# Substitutions in a nanobody against a DUF6876 domain-containing protein

Target, a DUF6876 domain-containing protein: MQENIKQELEENLPNFHGTENYYRHSIGNFIYTDGVKYLAEKAQCYWLLDVVGSYQYLEEVKKVPFQLWELITEKDQTAVVTMKEDSDMPDIIKQKLPYTDFPLEKIRLYLVDNVLMLTSEY

Starting nanobody, numbered sequentially along the chain: QVQLVESGGGLVQAGGSLRLSCAASGSISSSNFVGWYRQAPGKQRELVAAITSDGTTDYADSVKGRFTISRDNAKNTVYLQMNSLKPGDTAVYYCNLIEFGSPQSKQYWGQGTQVTVSS

Predicted structure:
Amino acid sequence: MQENIKQELEENLPNFHGTENYYRHSIGNFIYTDGVKYLAEKAQCYWLLDVVGSYQYLEEVKKVPFQLWELITEKDQTAVVTMKEDSDMPDIIKQKLPYTDFPLEKIRLYLVDNVLMLTSEY
Amino acid sequence: QVQLVESGGGLVQAGGSLRLSCAASGSISSSNFVGWYRQAPGKQRELVAAITSDGTTDYADSVKGRFTISRDNAKNTVYLQMNSLKPGDTAVYYCNLIEFGSPQSKQYWGQGTQVTVSS
Repeated sequence: MQENIKQELEENLPNFHGTENYYRHSIGNFIYTDGVKYLAEKAQCYWLLDVVGSYQYLEEVKKVPFQLWELITEKDQTAVVTMKEDSDMPDIIKQKLPYTDFPLEKIRLYLVDNVLMLTSEY
Repeated sequence: QVQLVESGGGLVQAGGSLRLSCAASGSISSSNFVGWYRQAPGKQRELVAAITSDGTTDYADSVKGRFTISRDNAKNTVYLQMNSLKPGDTAVYYCNLIEFGSPQSKQYWGQGTQVTVSS
């Protein structure tokens, strides 16, 4: 019955253009959108929200009003999570992960005014 | 199941040094984040230093250059070296471990160790 989680995510993620509901994430005390909830549940990646949240307790991170978060996976199942102020800016946060089963090669999220969202929802 | 025990706190004069330890009992995943938080009376708990399983570190501006976080993975222990201590560093220091994993991470807190910096 599980055909291809990657394909399902690729087909459905672009369809989130805004959000009807907001959800609270305790680590980091931020809220997130319907699109992020869908991603977290379908890809089983609430741990990614935990990574984002863990850094929000640092004042120099929390002060950044637009946070571009990115997860990039590698063929060897390692990954890197980064945060920057804009796509053309240097990384403020760079955390290497020794293992992930995340189904996509890349996912980008925005944390804007304490709201974590998909890029399609921005 | 993981338990965290902090140690190394105490009373120290301003300008002095302390080294905190956070020992984890039990097996932990290779993907983790350890943070040292502190909480002074009447204030919110704040993250002052963090280290990931790959050794990447981050610090709050208020402690940069004075505090150093490190880990010994063989002993499942994370250290916080605190130099040039100031009275404003007085707080209970807590160790937090986040084990990243699907579907949801596991989070553990220690009981805290008091650091008091006298002027």

All structures and binding outcomes here came from computed predictions, not measurements.

## S102P

The binder's Ser102, in CDR3, hydrogen-bonded to the target's Asp101 and Gln44 backbone. As a result of S102P, predicted affinity increased greatly, and the variant became the reference.

The pose shifted, with proline resting against the target's Trp47, Tyr99, Thr100 and Asp101. The binder's Ser31 also gained hydrogen bonds to the target's Gln95 and Lys96 backbone. Proline restricts backbone rotation, so it may have held CDR3 in a shape suited to this surface.

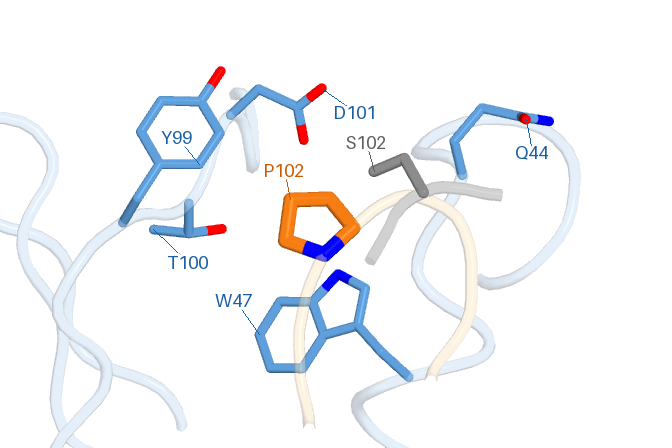
S102P near target Gln44, Trp47, Tyr99, Thr100 and Asp101, with the old side chain gray, the new one orange and target residues blue. These views use one predicted model apiece and draw its polar contacts as dashes; a bond that most other predictions lack is treated as absent in the text.

## F100T

The binder's Phe100, in CDR3, lay against the target's helical Asp50, Val51 and Ser54 and its strand residue Gln95. Once F100T was in the sequence, predicted affinity was lower than the reference's.

Threonine kept the Asp50 and Val51 contacts and hydrogen-bonded to Gln95, but no longer reached Ser54. The new polar bonds apparently could not replace the ring's broad surface.

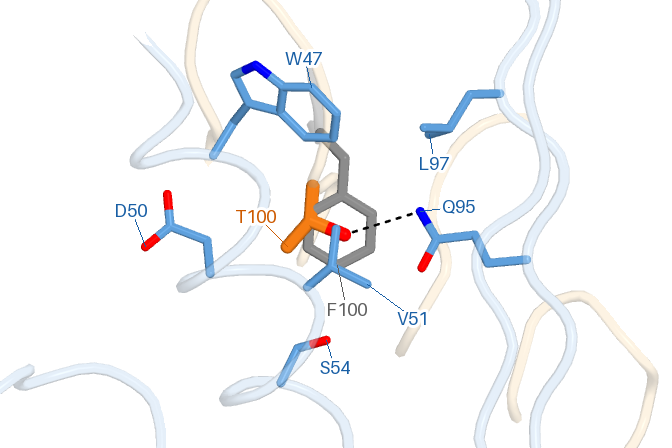
F100T near target Asp50, Val51, Ser54 and Gln95.

## S29F/S53D/P102G

In the binder, CDR1 Ser29 grazed the target's Pro98, CDR2 Ser53 hydrogen-bonded to its Gln95, and Pro102 sat against its Trp47 and nearby loop. For S29F/S53D/P102G, the predicted outcome was a large loss of affinity.

The complex could not be modelled reliably. Flexible glycine may have loosened CDR3, but its effect could not be separated from those of the added ring and charge.

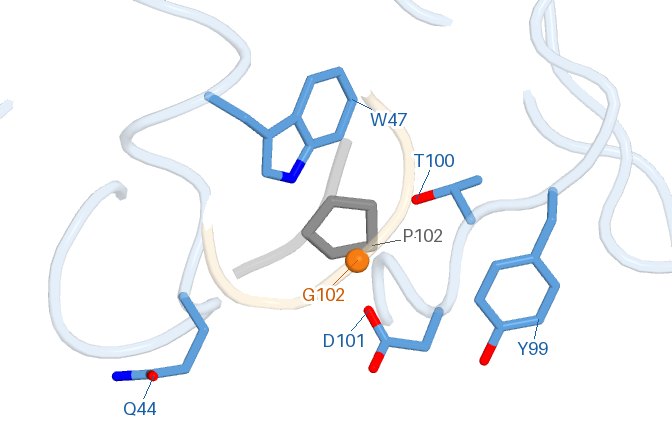
P102G near target Trp47, Tyr99, Thr100 and Asp101.

## P103W/Q104F/Q107Y

These binder CDR3 residues made only glancing contacts with the target: Pro103 with Gln44 through Trp47, Gln104 with Trp47 and Asp50, and Gln107 with Ile27. P103W/Q104F/Q107Y made for a much worse predicted binder than the reference.

No dependable binding arrangement emerged. The aromatic side chains together may have crowded or reshaped the loop.

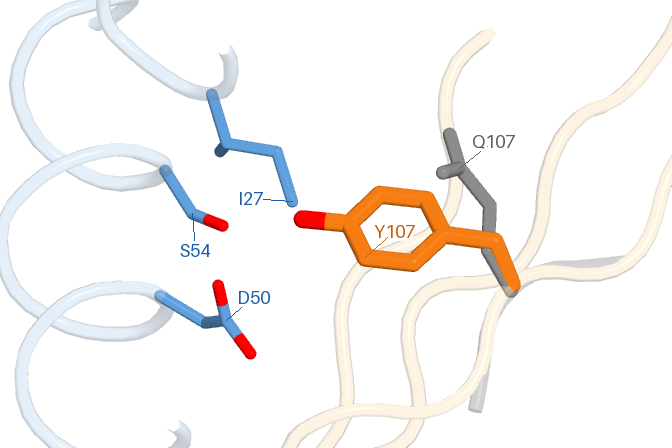
Q107Y near target Ile27, Asp50 and Ser54, with the variant laid onto the earlier design's pose.

## D58R

The binder's Asp58, in CDR2, touched the target's Leu58 and hydrogen-bonded to its Glu59 backbone. When D58R was introduced, predicted binding improved, making this the new reference.

In a shifted pose, arginine formed a salt bridge with the target's Glu60, hydrogen-bonded to its Ile92 backbone and leaned on its Ile93. A long, positive side chain probably suited this acidic spot better than a short, negative one.

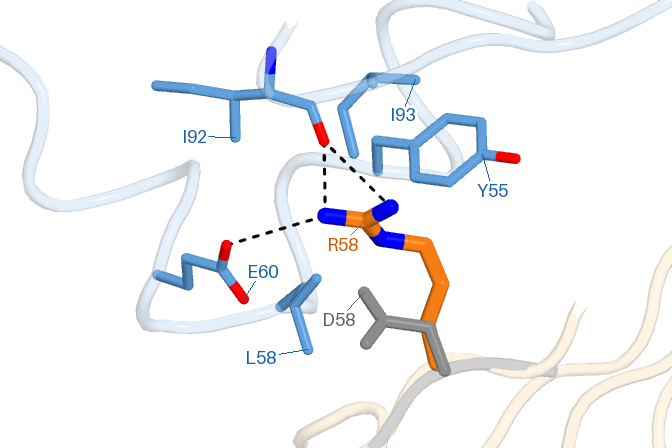
D58R near target Leu58, Glu60, Ile92 and Ile93, with the old binder laid onto the new pose.

## T56R/R58T/Y59G

In the binder's CDR2, Thr56 had no consistent contact, Arg58 engaged the target's Glu60, Ile92 and Ile93, and Tyr59 brushed its Leu58 and Glu60. As a result of T56R/R58T/Y59G, predicted affinity increased, and all three substitutions entered the reference.

The pose moved again. Arg56 took over the bonds to Glu60 and the Ile92 backbone and also touched the target's Leu58. Thr58 settled against the target's Tyr57 and Leu58, hydrogen-bonding to the Tyr57 backbone, while Gly59 made no lasting contact. Relocating the arginine plausibly preserved the charge pair while freeing position 58 for a closer fit, though no substitution was tested alone.

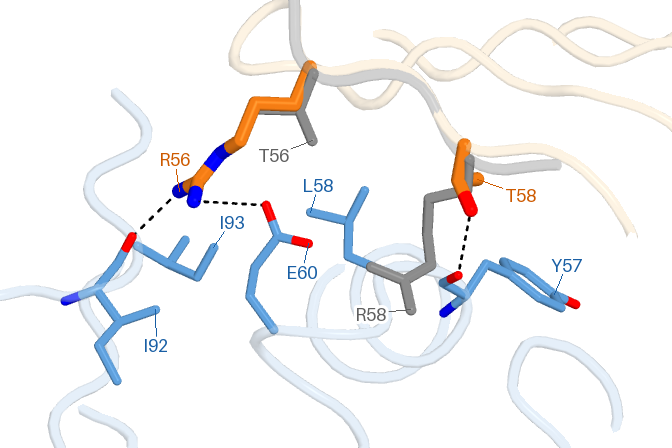
R58T and T56R near target Tyr57, Leu58, Glu60 and Ile92, with the old binder laid onto the new pose.

## G101N/P102Y/S105K

In the binder's CDR3, Gly101 skimmed the target's Trp47, Pro102 lay against Trp47 and the Tyr99–Asp101 loop, and Ser105 hydrogen-bonded to the target's Asp50. Once G101N/P102Y/S105K was in the sequence, predicted affinity was far lower.

Asn101 and Tyr102 met the target only lightly, and Lys105 found no stable partner despite carrying the opposite charge to Asp50. The loop seemed to have lost its close fit.

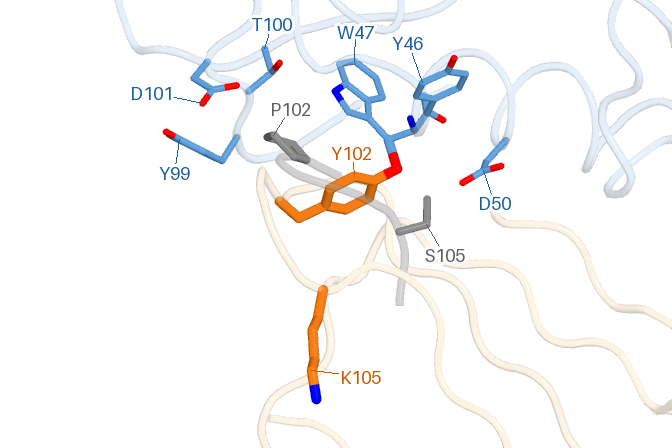
P102Y and S105K near target Trp47, Asp50, Tyr99 and Asp101.

## P102L

The binder's Pro102 contacted the target's Trp47, Tyr99, Thr100 and Asp101. For P102L, the predicted outcome was a steep loss of affinity.

Leucine touched the same residues, but the binder's Ser31 and Ser53 lost their hydrogen bonds to the target's Gln95. Without proline's constraint, the nanobody may have been seated less precisely.

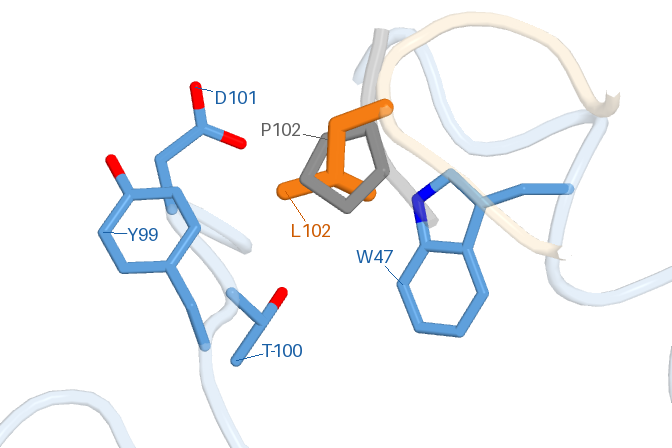
P102L near target Trp47, Tyr99, Thr100 and Asp101.

## S31R/S53V/S105N

The binder's Ser31 in CDR1 and Ser53 in CDR2 hydrogen-bonded to the target's Gln95, and Ser105 to its Asp50. S31R/S53V/S105N made for a much worse predicted binder.

Arg31 had no regular contact, and Val53 touched Gln95 without a hydroxyl to bond with it. Asn105 kept the Asp50 bond and reached the target's Trp47, while the binder's Ile98 left the target's Ile27. Losing the bonds to Gln95 was a plausible cause, but not an isolated one.

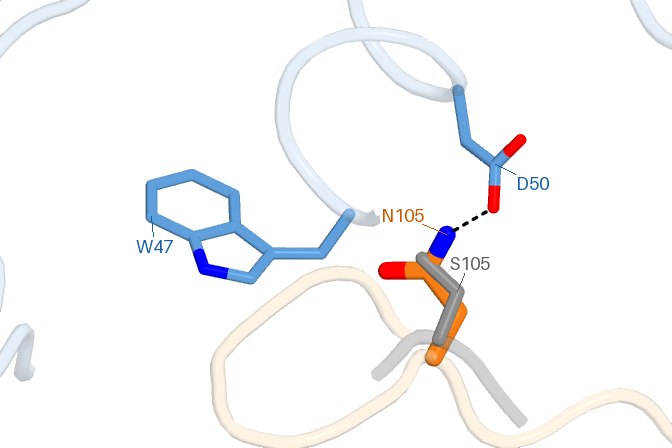
S105N near target Trp47 and Asp50.

## F100V

The binder's Phe100 covered Asp50, Val51 and Ser54 on the target helix. When F100V was introduced, predicted binding declined sharply.

Like threonine, valine fell short of Ser54, and the binder's Ser31 and Ser53 also lost their bonds to the target's Gln95. Both results suggested that a small side chain left this site underfilled, whether polar or nonpolar.

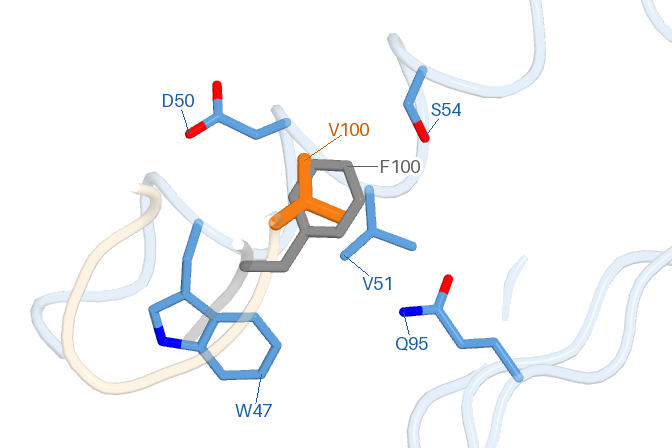
F100V near target Asp50, Val51, Ser54 and Gln95.

## P102V

In the reference, the binder's Pro102 met the target's Trp47 and Tyr99–Asp101 loop. As a result of P102V, predicted affinity decreased greatly.

Valine kept the same partners, so the contacts did not explain the drop. It is close to proline in size but cannot lock the backbone, which pointed toward loop geometry.

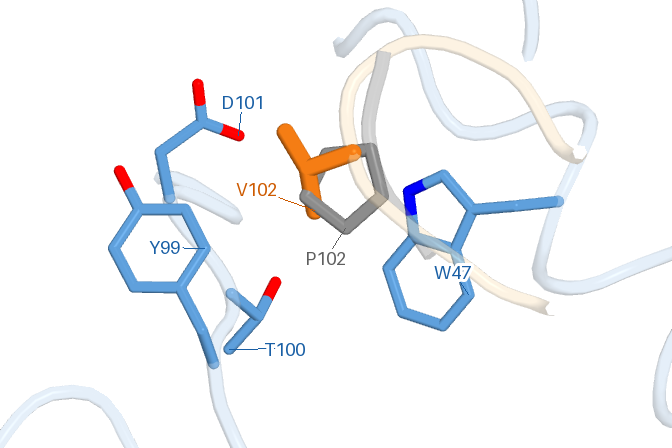
P102V near target Trp47, Tyr99, Thr100 and Asp101.

## P103F

The binder's Pro103, in CDR3, only brushed the target's Gln44 and Trp47. Once P103F was in the sequence, predicted affinity was lower.

Phenylalanine lay against the target's Gln44 and Asp101. The neighbouring Pro102 gained a backbone hydrogen bond to the target's Trp47 but lost its packing with Trp47, Thr100 and Asp101. Pro103 probably mattered for positioning its neighbour.

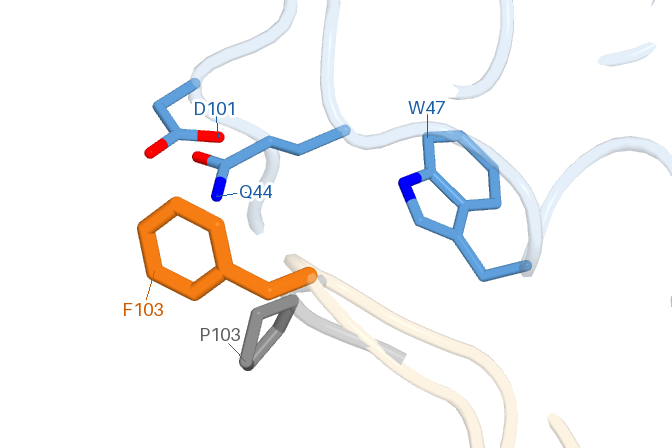
P103F near target Gln44, Trp47 and Asp101.

## P102I

The ring of the binder's Pro102 bordered the target's Trp47, Tyr99, Thr100 and Asp101. For P102I, the predicted outcome was a large loss of affinity.

Isoleucine kept all but Asp101, and the binder's Pro103 moved against the target's Gln44. As with leucine and valine, hydrophobic contact apparently could not stand in for proline's shape.

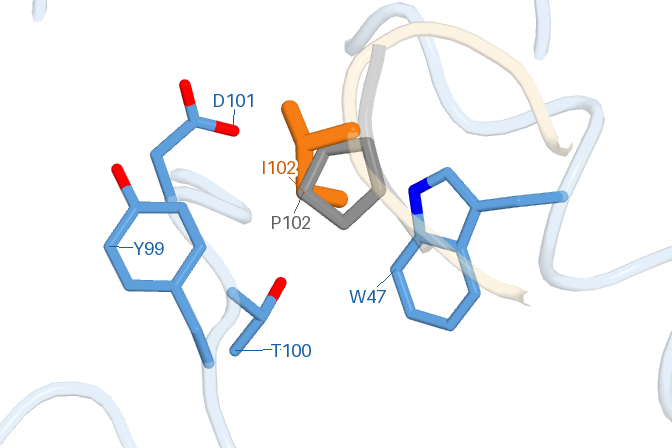
P102I near target Trp47, Tyr99, Thr100 and Asp101.

## F33I

The binder's Phe33, in CDR1, rested on the target's helical Ser54 and Tyr57. F33I made for a far worse predicted binder.

Isoleucine reached Ser54 but not Tyr57, and the binder's Asp54 lost its packing and backbone hydrogen bond with the target's Tyr55. The aromatic ring likely both spanned this patch and helped keep CDR2 in place.

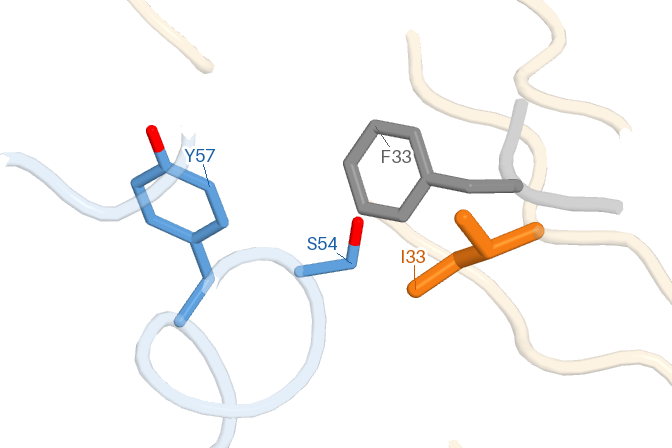
F33I near target Ser54 and Tyr57.

## G101D

The binder's Gly101, in CDR3, made slight contact with the target's Trp47. When G101D was introduced, predicted binding declined steeply.

Aspartate also only skimmed Trp47, and the binder's Pro102 lost contact with the target's Asp101. The loop may have needed a backbone turn that glycine adopts easily, and negative charge near the target's acidic residues could have added a penalty.

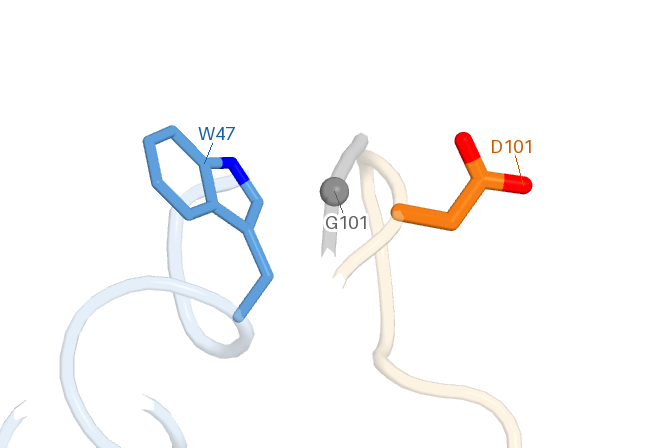
G101D near target Trp47.

## P102Y

The binder's Pro102 nestled against the target's Trp47 and Tyr99–Asp101 loop. As a result of P102Y alone, predicted affinity decreased greatly.

Tyrosine hydrogen-bonded to the target's Gln44 and touched its Tyr99 and Asp101, but gave up Trp47 and Thr100. It probably fitted poorly, besides lacking proline's backbone constraint.

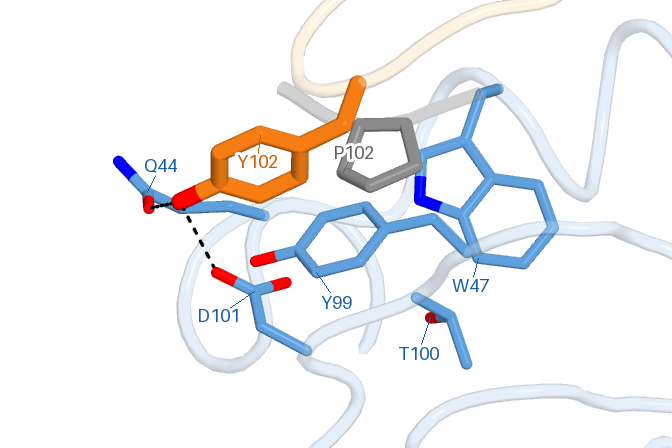
P102Y near target Gln44, Trp47, Tyr99, Thr100 and Asp101.

## The best design

The best design carried T56R/D58T/Y59G/S102P relative to the start. Its interface was modelled with confidence, and it was predicted to bind far better than the starting nanobody.

Final sequence: QVQLVESGGGLVQAGGSLRLSCAASGSISSSNFVGWYRQAPGKQRELVAAITSDGRTTGADSVKGRFTISRDNAKNTVYLQMNSLKPGDTAVYYCNLIEFGPPQSKQYWGQGTQVTVSS

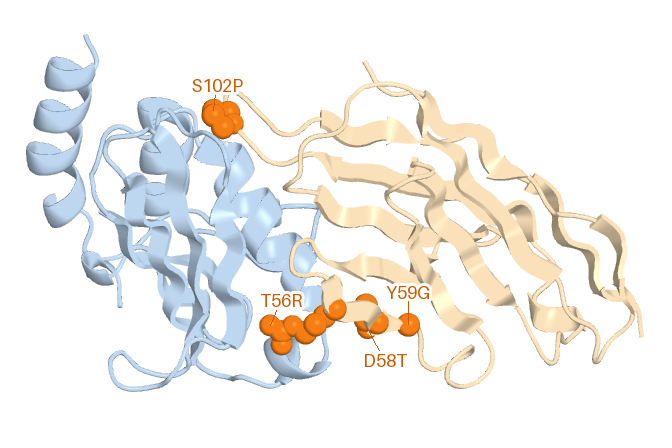
The whole final complex, with the target pale blue, the binder pale orange and side chains that differ from the start as orange spheres.

## What the target wants from a binder

In CDR3, the predictions favored proline at binder position 102, against the target's Trp47 and Tyr99–Asp101 loop, flanked by Gly101 and Pro103. They also favored large aromatic side chains along the target's helical surface: Phe100 over Asp50, Val51 and Ser54, and Phe33 over Ser54 and Tyr57.

In CDR2, they favored an arginine within reach of the target's Glu60 and Ile92 backbone, with the best combination pairing Arg56 with Thr58 and Gly59. The binder's Ser31, Ser53 and Ser105 supplied small hydrogen-bonding groups for the target's Gln95 and Asp50, although they were only changed in combinations.

The predictions argued against replacing the binder's Pro102, shrinking Phe33 or Phe100, putting aspartate at 101, or adding aromatic bulk at 103. New contacts often failed to pay for disturbing the existing fit.